User: The target is a type II toxin-antitoxin system VapC family toxin from Saprospirales.

Target sequence: MNGKFLLDTNAVIGLLGGDAGLVQLLQSAVWVGVPVIVELEFLSFPNLSSSDEVLFAQFKNRVEIISLDAADTALLQQIIQLRRGFNLKLPDTIIAATALQRQAALLSNDAVFRRISSLSLQTF

Starting nanobody, numbered sequentially like the target: EVQLVESGGGLVQAGGSLRLFCAASGFPFGFILMAWLRQAPGKRREWVALILDEGNPDYADSVKDRFTISRDNAKNTVSLQMNSLKPEDTAIYFCARVALGKDPLWGQGTQVTVSS

Here is the predicted structure of the unmutated complex.
Amino acid sequence: MNGKFLLDTNAVIGLLGGDAGLVQLLQSAVWVGVPVIVELEFLSFPNLSSSDEVLFAQFKNRVEIISLDAADTALLQQIIQLRRGFNLKLPDTIIAATALQRQAALLSNDAVFRRISSLSLQTF
Amino acid sequence: EVQLVESGGGLVQAGGSLRLFCAASGFPFGFILMAWLRQAPGKRREWVALILDEGNPDYADSVKDRFTISRDNAKNTVSLQMNSLKPEDTAIYFCARVALGKDPLWGQGTQVTVSS
């Protein structure tokens, strides 16, 4: 398992909410990534307090936020292939493709990711 | 149950130093934002310093370069080293935990009194 993890939105929520398993797992991680679409979803929640926003800003300093860049043609092609092949919503394909590109385990409880056999999926 | 216990407060002369400690229990300590706040008599509680896990700390402008926050995840403690103390630093100092989706948790506070 090389210690590289990519987080979906619920994993970020769980971690920053103090989930003991996530904290223990990620304290020893070599690399932790968060796709920018996950950041957008998190910061779009209507009930975030100012202290929640400070917490997330501090969290961003400890992880890699991964952009979706139009010049990254390999990633874009991977997203297209996953969407065509697995009947997944576009945000899910972006998350999965990012994990594959970075050779990271995706931390997610969403069962739809089990459709992608090449994806290292870790539930929590 | 989740608990925060502050200690290390006291009376100190202006220009002096003091180190505060916060012992945390009942929650996993990593990736949780820990903070020191203070409340002077007749004033609002104000933010002093914050630290997420062993990452980059942040400070209020009024204490920058004089105070240092640190955490020891093995001991579940947060500390605040306070140097070059001024009478306006007189306050009750509170340790706080900020976690997403949970009410902020505060300790009972520890009194710091800086005499001229």
């Amino acid at each position: 398992m090389n210690g590289k993890f990519l987080l979906d939105t619920n994993a970020v929520i769980g971690l920053l909410g103090g989930d003991a398993g996530l904290v223990q797992l990620l304290q020893s991680a070599v690399w932790v990534g968060v796709p920018v679409i996950v950041e957008l979803e998190f910061l779009s929640f209507p009930n975030l307090s100012s202290s929640d926003e400070v917490l997330f800003a501090q969290f961003k300093n400890r992880v890699e936020i991964i952009s979706l860049d139009a010049a990254d043609t390999a990633l874009l092609q991977q997203i297209i292939q996953l969407r065509r092949g697995f009947n997944l919503k576009l945000p899910d394909t972006i998350i999965a493709a990012t994990a594959l590109q970075r050779q990271a385990a995706l931390l997610s409880n969403d069962a739809v990711f089990r459709r992608i056999s090449s994806l290292s999926l870790q539930t929590f | 149950e989740v608990q925060l216990v502050e200690s290390g407060g006291g009376l100190v002369q202006a220009g002096g130093s003091l180190r505060l400690f916060c012992a945390a229990s009942g929650f996993p300590f990593g990736f949780i934002l820990m903070a020191w706040l203070r409340q002077a008599p007749g004033k609002r509680r104000e933010w002093v310093a914050l630290i997420l896990d062993e990452g980059n700390p942040d400070y209020a402008d009024s204490v920058k370069d004089r105070f240092t926050i640190s955490r020891d995840n093995a001991k579940n403690t947060v500390s605040l080293q306070m140097n070059s103390l001024k009478p306006e630093d007189t306050a009750i100092y509170f340790c706080a935990r900020v976690a997403l989706g949970k009410d902020p948790l505060w300790g009972q506070g520890t009194q710091v009194t800086v005499s001229s």

Model: All structures and effects on binding here are computed, with nothing measured in the lab.

User: What does p.Gly30Tyr/p.Phe31Tyr do in the nanobody's CDR1?

Model: Gly30 grazes target Val23 and Gln27, while Phe31 rests against target Leu15, Leu26, Gln27 and Phe59. The pair is predicted to be very harmful. Tyr30 meets Gln27 and hydrogen-bonds to target Arg62, while Tyr31 loses Gln27. Its hydroxyl may suit these greasy surroundings poorly, though either replacement could be responsible.

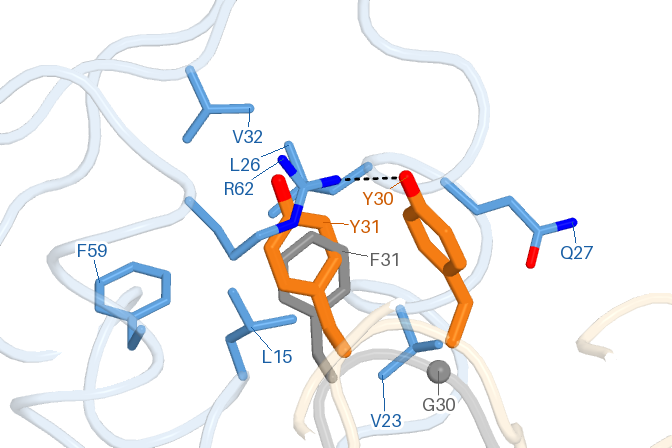
Replacements p.Gly30Tyr/p.Phe31Tyr near target Leu15, Leu26, Gln27 and Arg62, with old side chains gray, new ones orange and target residues blue. Throughout, dashed lines are the polar contacts of just the one model drawn; the discussion ignores those that don't recur across predictions.

User: And p.Leu33Pro/p.Leu52Phe?

Model: Leu33 in CDR1 touches target Leu55 and Gln58; Leu52 in CDR2 touches target Gln58 and Phe59. This mutant is expected to be a much weaker binder, and no reliable complex emerges. Proline may distort the backbone, but its effect isn't isolated.

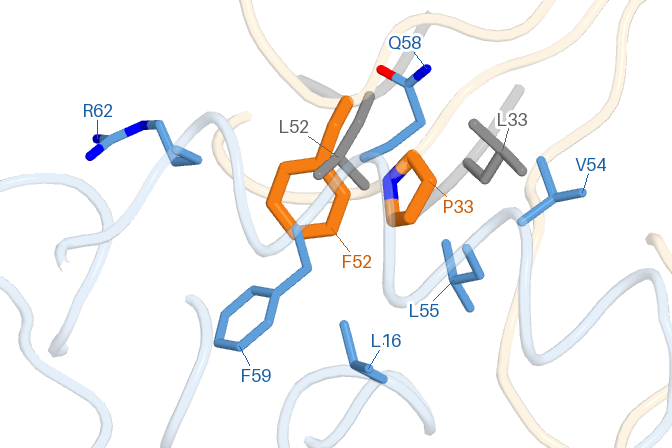
Replacements p.Leu33Pro/p.Leu52Phe near target Leu55, Gln58 and Phe59.

User: What about p.Gly30Ser alone?

Model: Gly30 only brushes target Val23 and Gln27. Serine is predicted to be harmful here. It hydrogen-bonds to Gln27, but neighbouring Phe31 loses target Gln27 and Phe59, which may cost more than the bond brings.

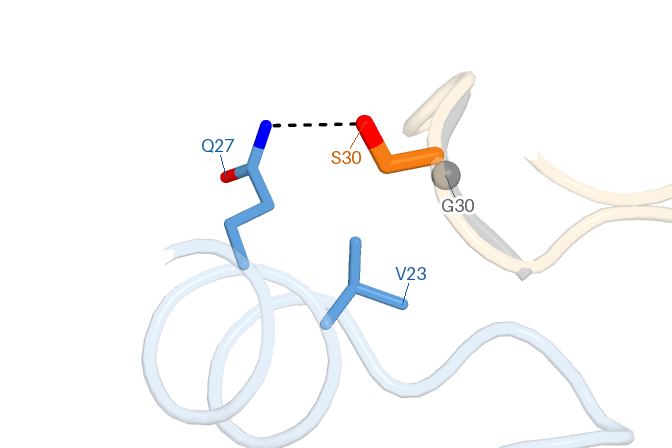
Replacement p.Gly30Ser beside target Val23 and Gln27.

User: How does p.Ala99Leu fare in CDR3?

Model: Ala99 scarcely reaches target Leu16, Gly17 and Leu55. The replacement is predicted to be helpful, making this the current lead. Leu99 settles against Gly17, probably covering surface that alanine leaves open. The binder's Gly30 backbone also bonds to target Gln27, while Phe31 trades Gln27 for target Val32 and Val63.

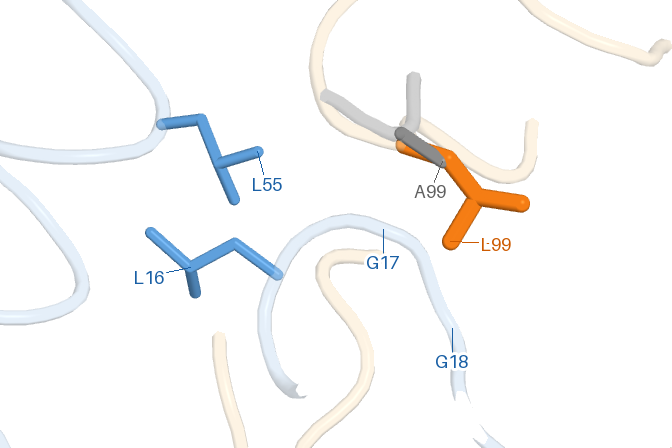
Replacement p.Ala99Leu near target Leu16, Gly17 and Leu55.

User: Suppose that lead takes p.Leu33Ile/p.Leu52Tyr/p.Leu99Gly?

Model: Leu33 contacts target Leu55 and Gln58, and Leu99 covers target Gly17. Leu52 touches target Gln58, Phe59 and Arg62, with a backbone hydrogen bond to Gln58. A far weaker binder is expected, with no dependable placement on the target. Altering three packing leucines together plausibly removes too much of the fit.

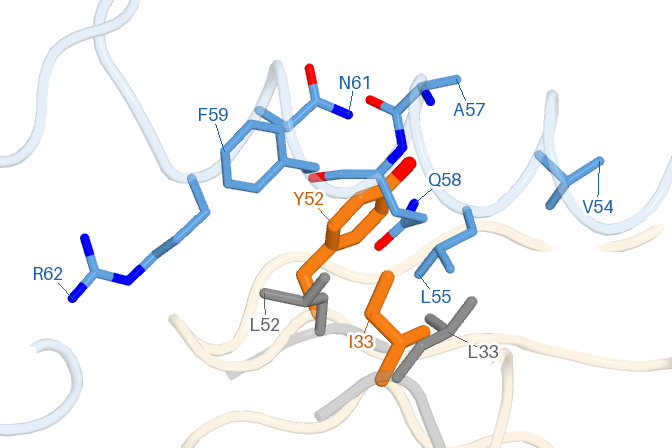
Replacements p.Leu33Ile/p.Leu52Tyr, laid onto the earlier design's pose, near target Leu55, Gln58 and Phe59.

User: What happens with p.Phe31Trp/p.Leu52Phe?

Model: Phe31 sits among target Leu15, Leu26, Val32, Phe59, Arg62 and Val63, and Leu52 against target Gln58, Phe59 and Arg62. The mutant is expected to be a stronger binder and becomes the current lead. Trp31 keeps those neighbours and hydrogen-bonds to the Leu26 backbone. Phe52 loses the backbone bond to Gln58 but also reaches target Leu16 and Leu55. The larger rings likely fill this hydrophobic surface better, though their shares are unclear.

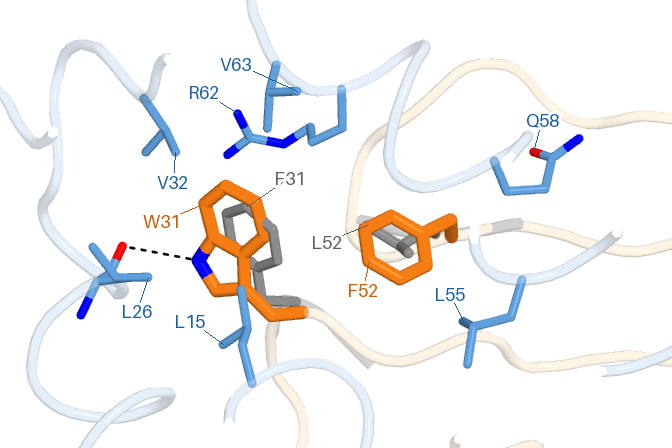
Replacements p.Phe31Trp/p.Leu52Phe among target Leu15, Leu26, Val32 and Leu55.

User: And p.Trp31Asp/p.Leu100Phe?

Model: Trp31 fills the pocket around target Leu26. Leu100 in CDR3 nestles against target Ile13, Leu16, Phe42 and Asp52, with a backbone-to-backbone hydrogen bond to Leu16. These replacements are predicted to be severely harmful, leaving no trustworthy complex. A charge in a greasy pocket is probably costly, and phenylalanine may crowd the other site.

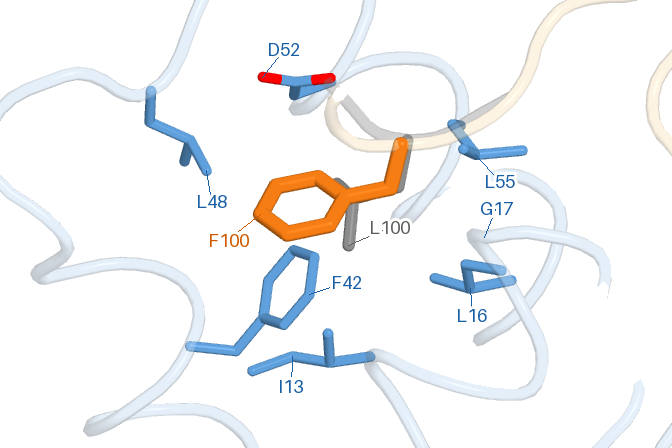
Replacement p.Leu100Phe near target Ile13, Leu16 and Phe42.

User: What does p.Asn56His do in CDR2?

Model: Asn56 just skims target Gln58. The replacement is predicted to be harmless, with no real gain, so it isn't kept. Histidine makes the same marginal contact.

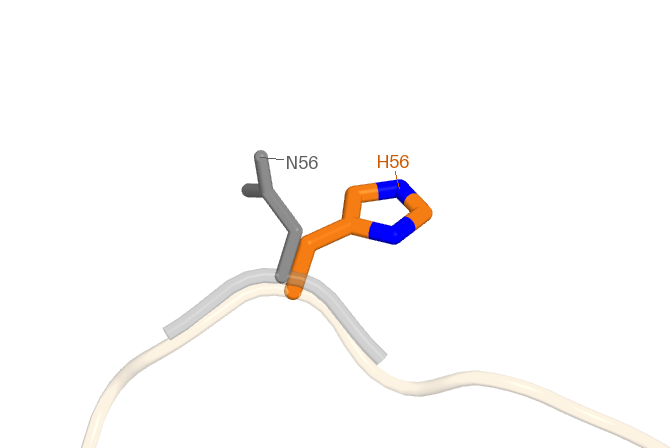
Replacement p.Asn56His, with no target residue close enough to draw.

User: How about p.Gly30Ser/p.Gly55Asn/p.Asn56His together?

Model: Gly30 grazes target Val23, Gly55 in CDR2 has no lasting contact, and Asn56 skims target Gln58. The combination is predicted to be helpful, and all three enter the current lead. The backbones of Ser30 and Phe52 bond to target Arg62, His56 meets target Asn61, and Trp31 gains Val23. The binder's Asp53 swaps its salt bridge to Arg62 for packing, while Asn55 stays clear of the target. Neither Ser30 nor His56 helps alone in earlier mutants, so the benefit may come from the loops resettling together.

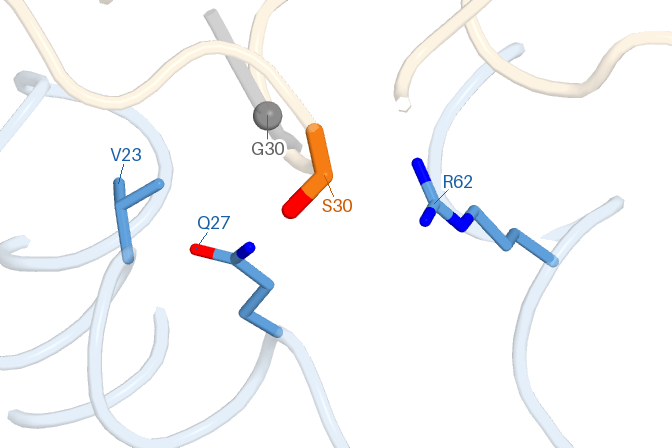
Replacement p.Gly30Ser near target Val23, Gln27 and Arg62.

User: What about p.His56Asn/p.Leu99Gln?

Model: His56 leans on target Asn61, and Leu99 on target Gly17. The mutant is expected to be a weaker binder. Asn56 retains Asn61, and Gln99 touches target Gly17 and Gly18. Lost contacts don't explain this; a polar amide may suit the glycine patch less than leucine does.

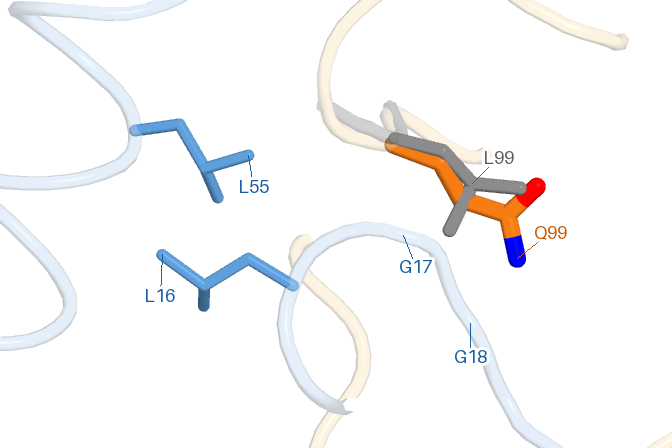
Replacement p.Leu99Gln near target Gly17 and Gly18.

User: And p.Phe29Ile/p.Phe52Leu?

Model: Phe29 in CDR1 brushes target Val23. Phe52 spans target Leu16, Leu55, Gln58, Phe59 and Arg62. The pair is predicted to be harmless, and the current lead stays. Ile29 has no stable contact, and Leu52 gives up Leu16, Leu55 and the bond to Arg62. That tolerance hints that Trp31 matters more than Phe52 in their joint gain.

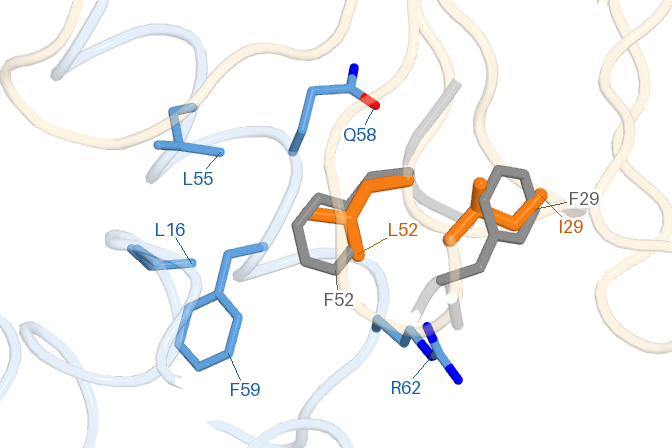
Replacements p.Phe29Ile/p.Phe52Leu near target Leu16, Leu55 and Phe59.

User: What comes of p.Asp58Glu in CDR2?

Model: The binder's Asp58 hardly touches the target's Gln58. Predicted binding is essentially unchanged, so aspartate remains. The longer glutamate hydrogen-bonds to Gln58, as does the binder's His56 backbone, but Phe52 loses its bond to target Arg62, perhaps cancelling the gain.

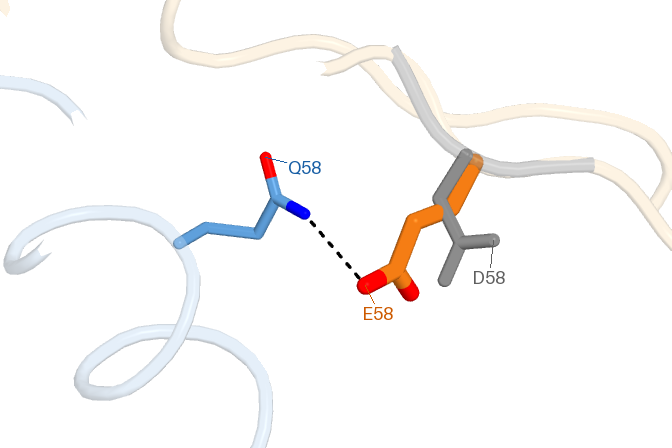
Replacement p.Asp58Glu beside target Gln58.

User: And p.Val98Leu in CDR3?

Model: Val98 lightly touches target Ser51 and Leu55. Leucine is predicted to be harmless but isn't adopted. It only grazes Leu55, apparently too peripheral to matter.

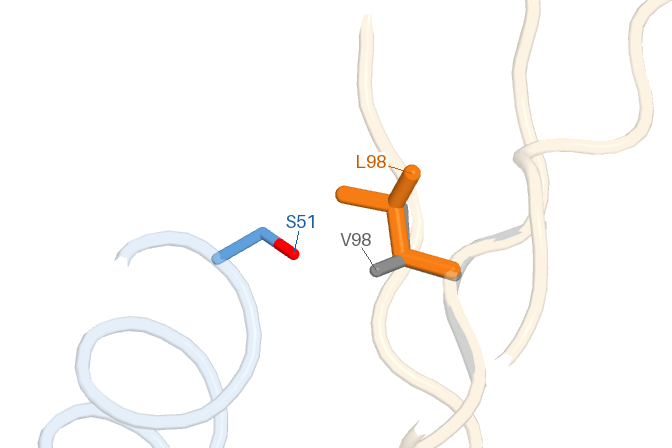
Replacement p.Val98Leu beside target Ser51.

User: What does p.Gly101Asn do in the same loop?

Model: Gly101 hydrogen-bonds through its backbone to target Asp52. The mutant is expected to be neither a stronger nor a weaker binder, so glycine stays. Asn101 keeps the bond, which needs no side chain.

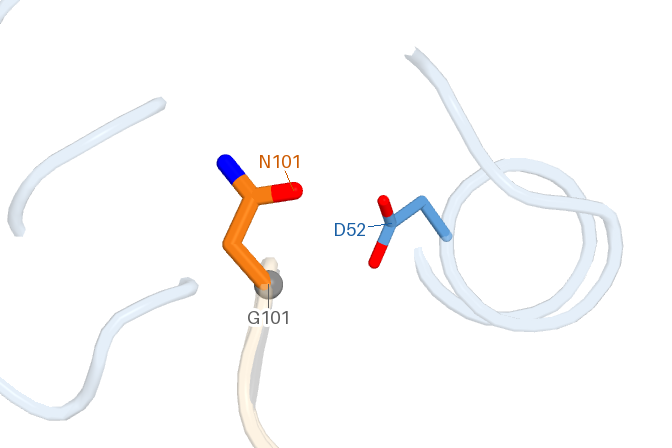
Replacement p.Gly101Asn beside target Asp52.

User: How does p.Phe29Tyr/p.Ser30Pro/p.Leu100Pro fare?

Model: Phe29 brushes target Val23, Ser30 bonds to target Arg62, and Leu100 holds the pocket at target Leu16. The prediction is a much weaker binder. Tyr29 still brushes Val23, but Pro30 loses the Arg62 bond, and Trp31 its bond to target Leu26. Pro100 occupies the pocket without bonding to Leu16. Proline lacks a backbone NH and restricts loop shape, which may explain these losses.

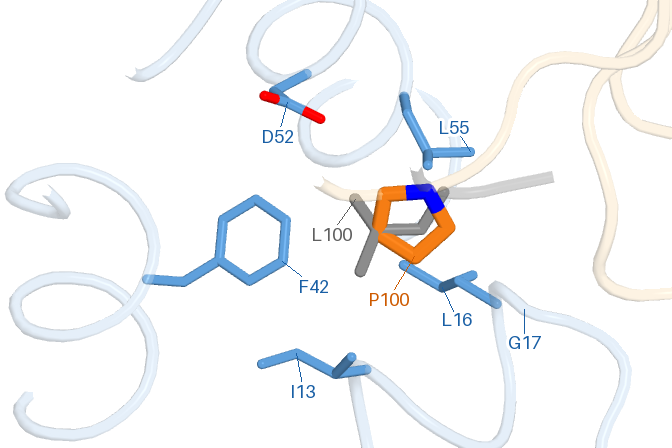
Replacement p.Leu100Pro among target Ile13, Leu16 and Phe42.

User: What about p.Ser30Leu/p.Asp58Ile/p.Gly101Val?

Model: The Ser30 and Gly101 backbones bond to target Arg62 and Asp52 respectively, and Asp58 skims target Gln58. The set is predicted to be harmful. Both bonds survive, Leu30 packs against target Gln27 and Arg62, and Ile58 against Gln58. However, the binder's Pro28, Trp31 and Phe52 lose target Ala20, Val23 and Leu16 respectively, suggesting that bulk at the rim displaces better contacts.

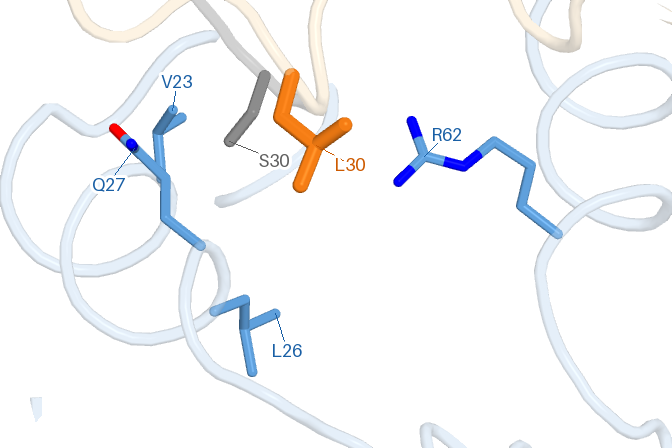
Replacement p.Ser30Leu near target Gln27 and Arg62.

User: And p.Phe52Asp/p.Leu100Phe/p.Gly101Pro?

Model: Phe52 covers the patch around target Phe59, Leu100 sits by target Leu16, and Gly101 bonds to target Asp52. This mutant is expected to be a drastically weaker binder, with no credible complex. Charge on a hydrophobic patch, crowding and a lost backbone NH could each contribute.

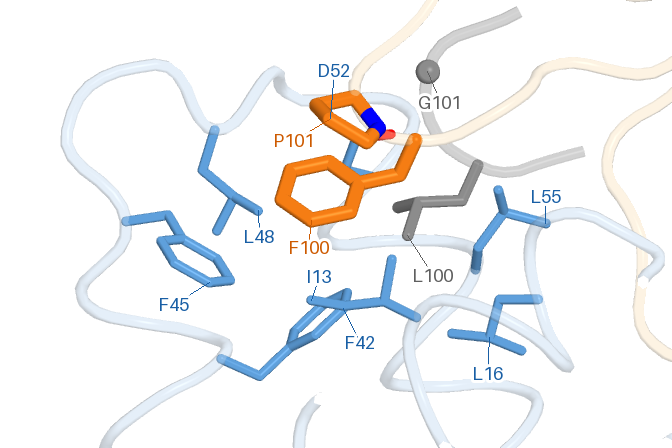
Replacements p.Leu100Phe/p.Gly101Pro near target Leu16, Phe42 and Asp52.

User: What does p.Val98Ile do?

Model: Val98 makes faint contact with target Ser51 and Leu55. The replacement is predicted to be harmless, leaving the current lead in place. Isoleucine touches both just as lightly.

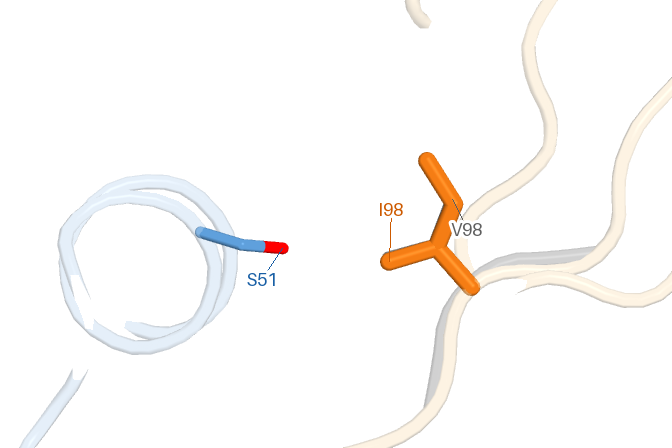
Replacement p.Val98Ile beside target Ser51.

User: And p.Pro28Gln/p.Leu99Phe?

Model: Pro28 in CDR1 rests on target Ala20 and Val23, and Leu99 on target Gly17. A weaker binder is expected. Gln28 shifts to target Gln24 and hydrogen-bonds to Gln27, while Phe99 covers target Gly17 and Gly18. Ser30 still bonds to target Arg62, but its backbone bond and Phe52's disappear. Losing proline's packing and rigidity may unsettle CDR1, though Phe99 could share the blame.

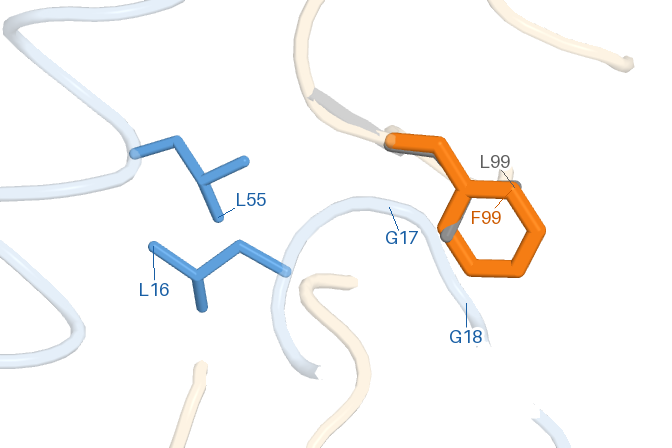
Replacement p.Leu99Phe near target Gly17 and Gly18.

User: Which design comes out best?

Model: The current lead, p.Gly30Ser/p.Phe31Trp/p.Leu52Phe/p.Gly55Asn/p.Asn56His/p.Ala99Leu, is expected to be a far stronger binder than the starting nanobody, with a confidently modelled interface.

Its sequence: EVQLVESGGGLVQAGGSLRLFCAASGFPFSWILMAWLRQAPGKRREWVALIFDENHPDYADSVKDRFTISRDNAKNTVSLQMNSLKPEDTAIYFCARVLLGKDPLWGQGTQVTVSS

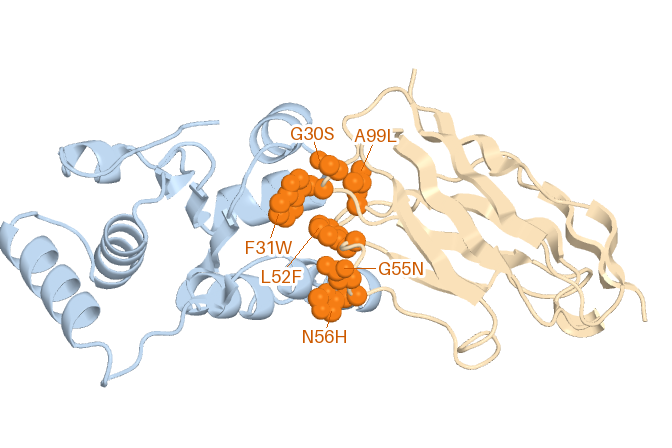
The whole final complex, with the target pale blue, the binder pale orange and side chains that differ from the start as orange spheres.

User: What does this target want from a binder?

Model: The predictions favor hydrophobic anchors supported by backbone hydrogen bonds. In the binder, that means tryptophan at 31, filling the pocket around target Leu26, and leucine at 100, against target Ile13, Leu16 and Phe42. Between them, they favor Leu33 and either phenylalanine or leucine at 52, over the target helix bearing Leu55, Gln58 and Phe59.

Leu99 suits target Gly17, and Pro28 suits target Ala20 and Val23. Ser30, Asn55 and His56 are favored as a group. Position 101 needs a backbone free to bond with target Asp52, while 29, 58 and 98 tolerate modest changes without gain.

The predictions disfavor aspartate at 31 or 52, phenylalanine at 100, proline at 30, 33, 100 or 101, and bulk at 30, although each appears only alongside other replacements. An extra hydrogen bond at the rim offers little if it disturbs the central packing.